A protein surface rich in arginine poses a particular chemical problem: a partner must live with concentrated positive charge while also covering the nonpolar side chains and loop backbone that lie between the charges. The target here, a bacterial RelE/ParE family toxin from a type II toxin-antitoxin system, presents such a site to a helical minibinder of 79 residues.

Target sequence: MTPVRFLRDAQRELVETARYYERCSSGLGGSFLDEIARVVEFLSNHPEAGRPLGSGYRRLLAQRFPYALIYRVTDKGVICVAVAHARRDPGYWRRRNRRST

Starting binder: MTVKELLEMFKELKEEFKKKADLKDPEAQHLVMMLEDVIDYLERFIKGGKKATESFIKALADKYNVNASLAEEIIKAQQ

The predicted pose of the binder on its target:
């Protein structure tokens, strides 16, 4: 199994989205987190399954919520750079890397 | 069922929902996006020469919300 880590910005997106859903309906934030955990488990077993997005990034869609994990595969494991709404303008998370370099 | 049979099922299912996705139905759009991604993965998997296990095929079917019996029924209903 390949270890999966979340960048700080991706962690914030995960938590903020779960909080949003919990405010919508009691228990829905937990359901969102459970779905992301299933996506992470699948990703740890199949790191090449995500659609290549160029520059080493990949997308793996969640089934039950309109969200995706945006990630890269490295020698040390998978790094999730974003937890992004599937219909959001693609590539907004690319600026996170450009600013650091 | 084989990986190639699963791939063909996903392609047929994608074509079934493409009309609704082209009419901007959000659930159909999301399903078509998921199906495009899994089709891409299976094509890469086959090209890589890996042998699929029964558990691998089941994991993909479960992940991408495809029931083989239901997919077959949808395909038959189109004929």

All structures and binding effects described here are model predictions, and experiments might show otherwise. Each round alters the best design so far and is compared with it. Changed residues always belong to the binder.

The first round changes His30 to Tyr, Arg44 to Lys and Phe56 to Tyr. His30 rests on target Leu61 and Pro66 and hydrogen-bonds to the Ala62 backbone, Arg44 bonds to the backbone of the target's Glu48 to Gly50 loop, and Phe56 lies against target His46. The variant is predicted to bind less tightly than the starting design, which is kept. No reliable pose emerges, so lost backbone bonds are only a possible explanation.

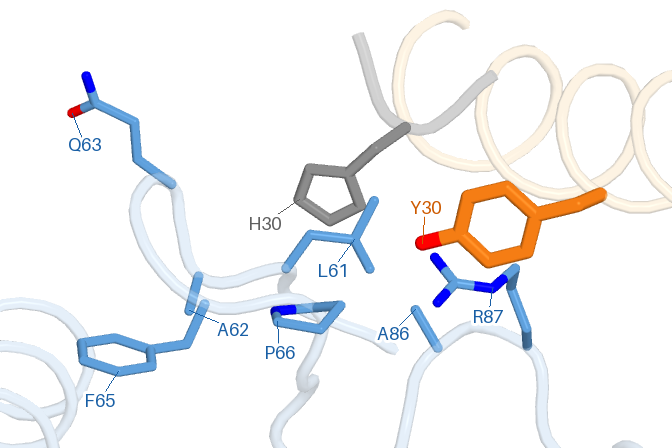
His30 to Tyr, overlaid on the earlier pose near target Leu61, Ala62 and Pro66, with the old side chain gray, the new one orange and target residues blue. Here and below, any dashes link polar atoms that lie close in one sampled model; the text follows the consensus of the predictions, so the two can differ.

The second round changes Asp40, which only grazes target Arg51 and Pro52, to Met. Given this change, the model would expect essentially unaltered binding, and Asp stays. Methionine settles against Arg51, but binder Arg44 loses its bonds to target Ala49 and Gly50, perhaps cancelling the gain.

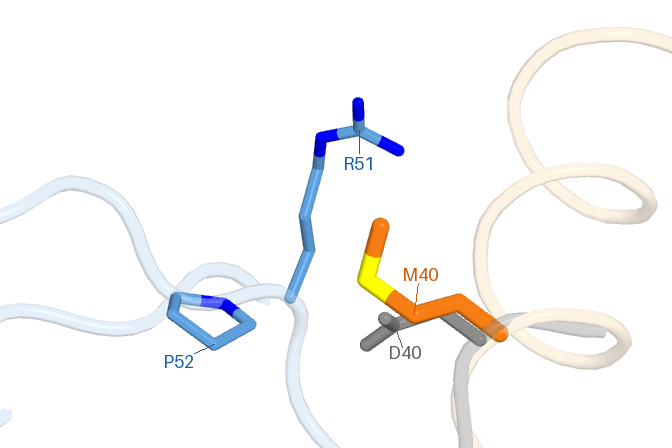
Asp40 to Met, beside target Arg51 and Pro52.

The third round changes His30 to Val, Met34 to Ile and Asp40 to Glu. His30 and Met34 together cover target Leu61 and Ala62, while Asp40 is peripheral. Against the best design so far, the variant loses on predicted affinity and is dropped. Its placement is uncertain, though valine could not reproduce histidine's hydrogen bond, and β-branched residues tend to suit helices poorly.

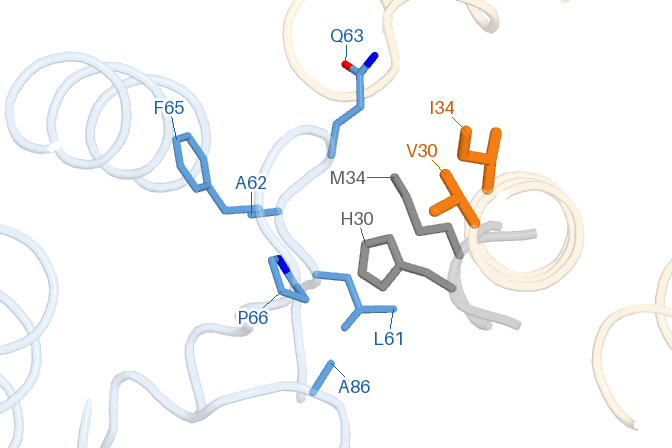
His30 to Val and Met34 to Ile, overlaid on the earlier pose near target Leu61, Ala62 and Gln63.

The fourth round changes Met34, which lies across target Leu61, Ala62 and Gln63, to Gln. The modelled complex is tighter, and Gln34 is carried forward. Glutamine still touches Leu61 and Gln63 and adds a hydrogen bond to the Gln63 backbone, although binder Arg44 loses its bond to target Ala49. The likely advantage is a polar tip on a side chain of similar reach.

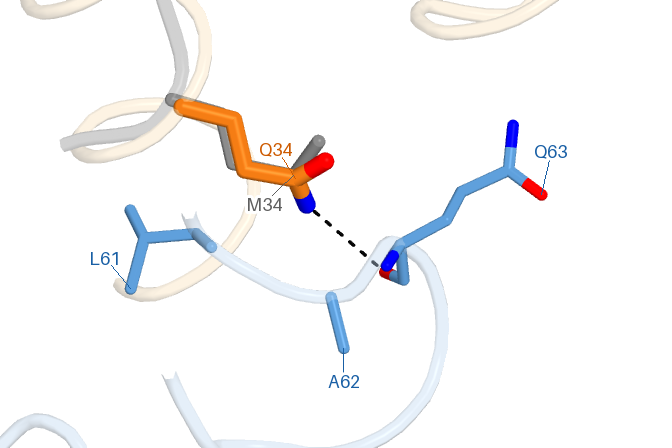
Met34 to Gln, beside target Leu61, Ala62 and Gln63.

The fifth round changes Tyr41 to Trp, Phe56 to His and Tyr64 to Trp. Tyr41 covers target Glu48 and Ala49, Phe56 meets target His46, and Tyr64 merely brushes target Leu60 and Gln63. The model would expect greatly diminished binding, so none is kept. The bulky indoles may not fit, but without a dependable structure no single change can be blamed.

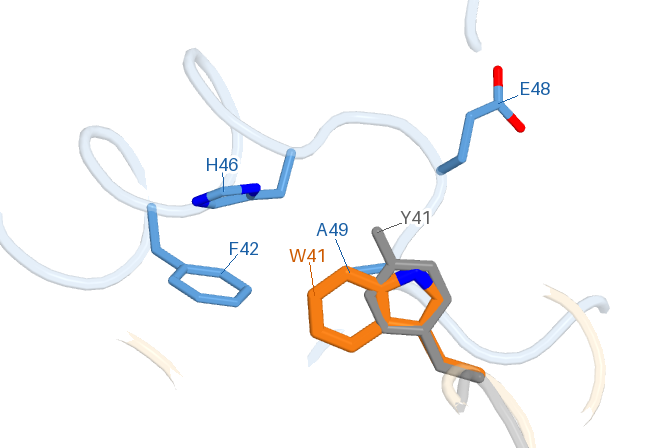
Tyr41 to Trp, overlaid on the earlier pose near target His46, Glu48 and Ala49.

The sixth round changes Glu36 to Met, Asp37 to Glu and Phe56 to Tyr. Glu36 bonds through its backbone to target Arg51, Asp37 forms salt bridges with target Arg51 and Arg59, and Phe56 contacts target His46. The variant loses heavily on predicted affinity and is set aside. The model cannot place it with confidence. Glutamate preserves the charge at position 37, but its extra methylene may push the carboxylate out of register.

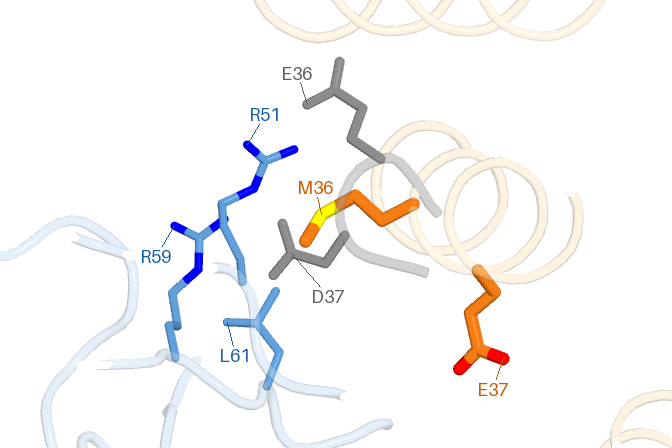
Asp37 to Glu and Glu36 to Met, overlaid on the earlier pose near target Arg51 and Arg59.

The seventh round changes Gln34 to Asn and Asp37 to Glu, shortening the residue that bonds to the target's Gln63 backbone and lengthening the one that pairs with its arginines. The complex is predicted to be far weaker than that of the best design so far, which stands. Again the pose is unresolved. Both Glu37 variants fare badly, suggesting that length matters, though neither isolates the change.

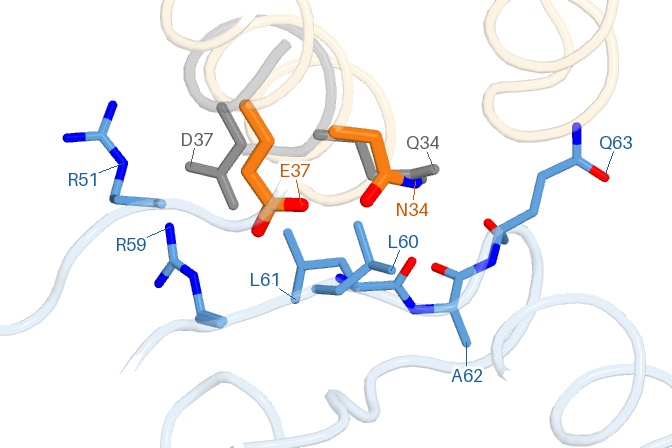
Asp37 to Glu and Gln34 to Asn, overlaid on the earlier pose near target Arg51, Arg59 and Gln63.

The eighth round changes His30 to Arg, Arg44 to Leu and Leu60 to Tyr. His30 by now bonds to the backbone of target Ala62 and Phe65, Arg44 to that of Glu48 and Gly50, and binder Leu60 leans on target Phe42. Expected binding is sharply diminished, and the variant is discarded. There is no trustworthy pose, but leucine's side chain cannot donate hydrogen bonds, and Arg30 would bring positive charge to a basic surface.

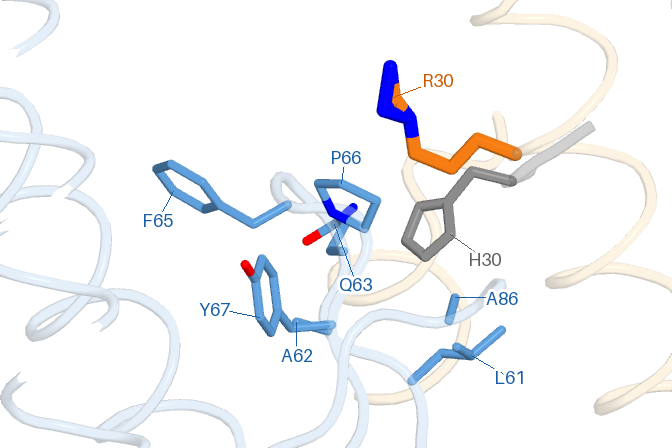
His30 to Arg, near target Leu61, Ala62, Phe65 and Pro66.

The ninth round changes Ala61 to Leu and Lys63 to Gln. Ala61 has no lasting target contact, whereas Lys63 touches target Phe42 and Leu60, bonds to the Leu61 backbone and makes a backbone bond to the target's Gln63. The variant wins on predicted affinity by a wide margin, and both changes are retained. The new glutamine keeps only that last bond, and the new leucine stays clear of the target. Binder Ala59 replaces binder Leu60 against target Phe42, and Arg44 regains its bond to target Ala49. These contacts hardly explain so large a gain, which may reflect reduced charge repulsion or a steadier helix.

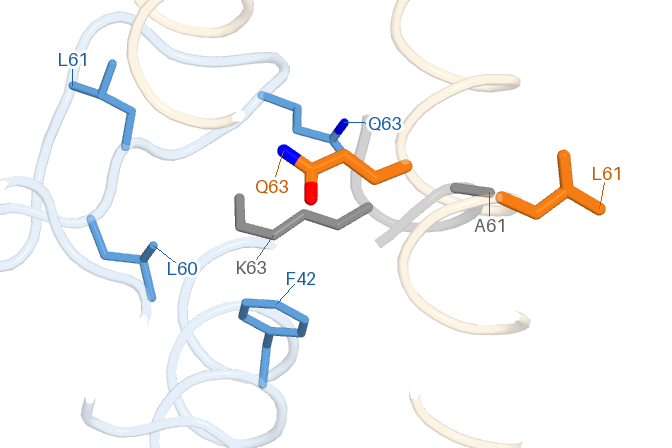
Lys63 to Gln and Ala61 to Leu, with target Phe42, Leu60, Leu61 and Gln63.

The tenth round changes Val66, which rests on target Gln63, to Ala, and Glu73, salt-bridged to target Arg64, to Tyr. The modelled complex binds much less tightly, and both changes are rejected. Neither new residue holds on to the target. Binder Glu72 takes up a salt bridge with Arg64, apparently without making up the loss.

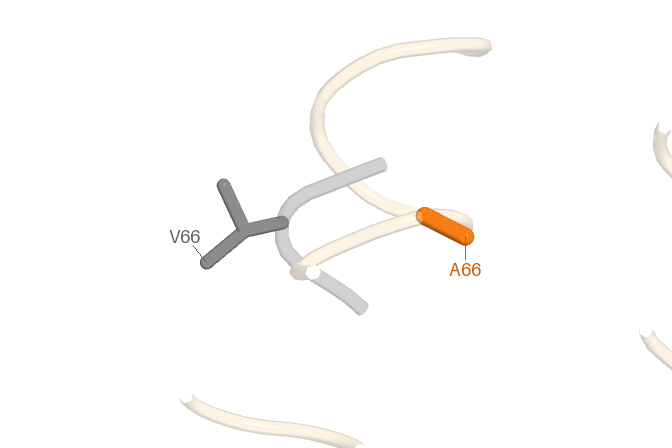
Val66 to Ala, with the old binder overlaid on the new pose and no target residue near enough to draw.

The eleventh round changes Val3 to Leu, Val66 to Arg and Ala68 to Phe. Of the old residues, only Val66 steadily touches the target, at Gln63. The model would expect much diminished binding, so the best design so far remains. Arg66 lies against target Arg64 and near target Arg38 with no acidic partner, while binder Asn67 gains a bond to the target's Gln63 backbone. Uncompensated repulsion could be responsible, as could effects of Leu3 or Phe68 within the binder, since neither engages the target.

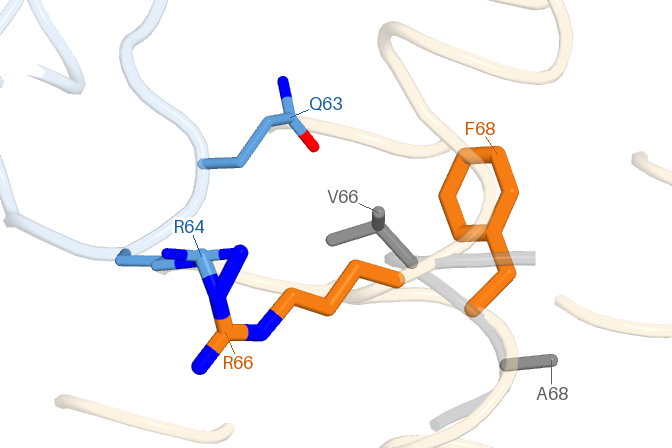
Val66 to Arg and Ala68 to Phe, with target Gln63 and Arg64.

The twelfth round changes His30 to Phe and Glu73 to Ile. His30 both covers and hydrogen-bonds to the target's Leu61 to Pro66 segment, and Glu73 pairs with target Arg64. The variant loses badly on predicted affinity and is not kept. Phe30 preserves the packing and reaches target Ala86, but the backbone bonds vanish, as does the salt bridge from position 73. Nonpolar contact seems a poor substitute for these polar interactions, though their separate contributions are unknown.

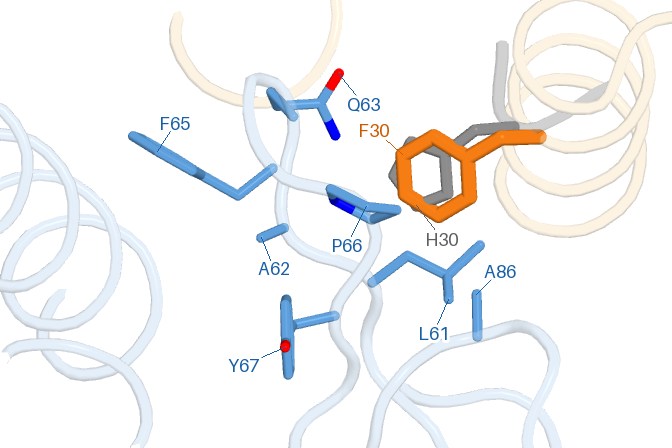
His30 to Phe, among target Leu61, Phe65, Pro66 and Ala86.

The thirteenth round changes Lys19 to Ser, Val66 to Arg and Leu70 to Ile. Lys19 makes no steady contact, Val66 meets target Gln63, and Leu70 covers target Gln63 and Arg64. The complex is predicted to bind more tightly, and all three changes are adopted. Arg66 is still near target Arg38 and Arg64, but now forms a salt bridge with target Glu35 and a hydrogen bond with target Gln63. Ile70 keeps leucine's partners, Ser19 stays out of contact, binder Asn67 bonds to target Gln63, and binder Leu60 returns to target Phe42. The contrast with the eleventh round suggests that Arg66 is useful when it finds a countercharge, although the accompanying changes also differ.

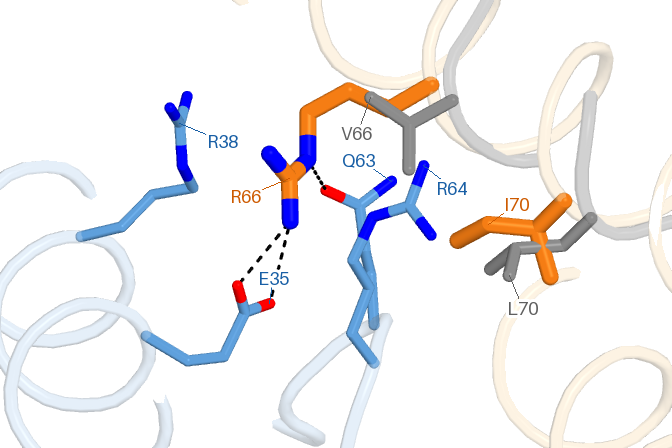
Val66 to Arg and Leu70 to Ile, with target Glu35, Arg38, Gln63 and Arg64.

The fourteenth round changes Ile70, seated on target Gln63 and Arg64, to Val. Given this change, the model would expect diminished binding, and Ile stays. Valine reaches only Arg64, and binder Asn67 loses its bond to target Gln63. A single carbon atom thus appears to support both the packing and a neighboring hydrogen bond.

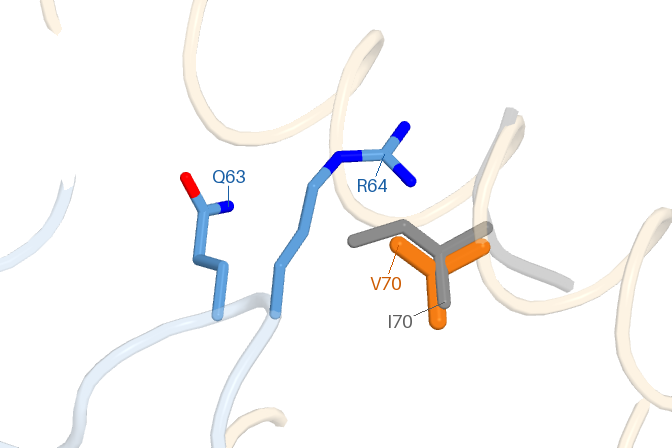
Ile70 to Val, beside target Gln63 and Arg64.

The fifteenth round changes Tyr41, which covers target Glu48 and Ala49, to Leu, and Asp62, which has no steady partner, to Ser. The variant roughly ties with the best design so far on predicted affinity and does not replace it. Leu41 retains only Ala49, Ser62 remains free, and the binder's Gln63 gains contact with the target's Gln63. An aromatic ring at position 41 seems dispensable.

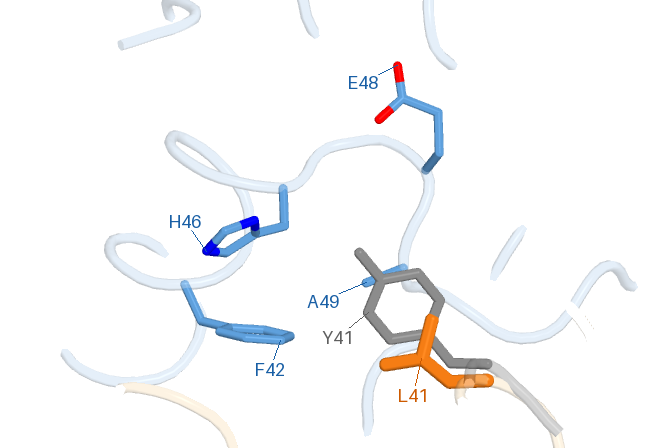
Tyr41 to Leu, near target His46, Glu48 and Ala49.

The sixteenth round changes Arg44 to Lys, Asp62 to Arg and Gln63 to Arg. Arg44 bonds along the target's Glu48 to Gly50 backbone and rests on Pro52, Asp62 is unpaired, and binder Gln63 touches target Phe42 and makes a backbone bond to target Gln63. The modelled complex binds less tightly, and the changes are dropped. Arg62 gains a salt bridge with target Glu41 and Arg63 a bond to the target's Leu61 backbone, but Lys44 only skims target Pro52, and binder Asp40 leaves target Arg51. Lysine probably cannot span the loop as a guanidinium group does, and the added positive charge may also count against the variant.

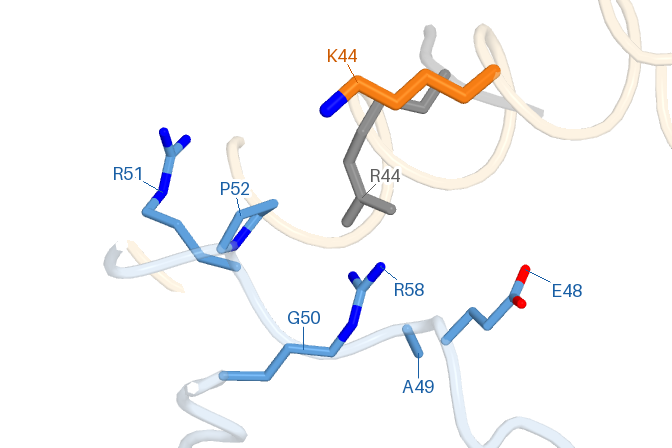
Arg44 to Lys, beside target Glu48, Ala49, Gly50 and Pro52.

The best design overall comes from the thirteenth round and carries Ser19, Gln34, Leu61, Gln63, Arg66 and Ile70. It is predicted to bind far better than the starting design, with a confidently modelled interface.

Final binder: MTVKELLEMFKELKEEFKSKADLKDPEAQHLVMQLEDVIDYLERFIKGGKKATESFIKALLDQYNRNASIAEEIIKAQQ

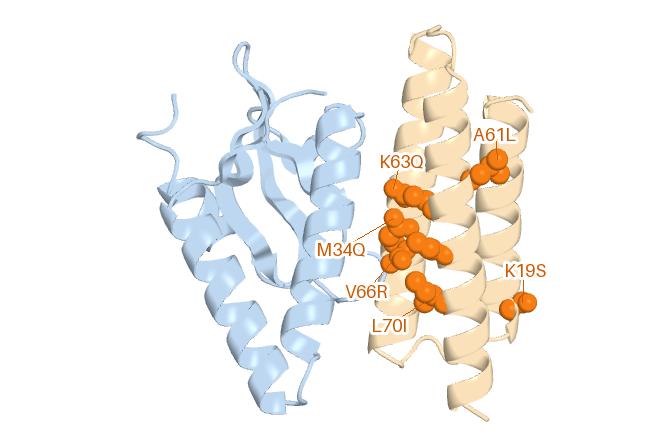
The final complex, with the target pale blue, the binder pale orange and side chains that differ from the start as orange spheres.

The predictions favor a binder that meets this target's exposed backbone and arginines with polar groups of the right reach. On the binder's second helix, that means His30 and Arg44 bonding to loop backbone, and the short Asp37 pairing with target Arg51 and Arg59. Glutamine is preferred to methionine at position 34, although its hydrogen bond is absent from the final model. Positions 40 and 41 allow some latitude.

On the third helix, the favored binder covers target His46 with Phe56, and target Phe42 with Ala59, Leu60 and a neutral Gln63. Around target Gln63 and Arg64 it places Asn67 for hydrogen bonding, a residue larger than valine at position 70, an acid at 73, and Arg66 provided it reaches target Glu35. Since most changes come in groups, many of these preferences remain inferences. On that footing, the predictions weigh against trading hydrogen bonds or salt bridges for nonpolar bulk, altering the length of well-paired side chains, and bringing unpaired positive charge to this basic surface.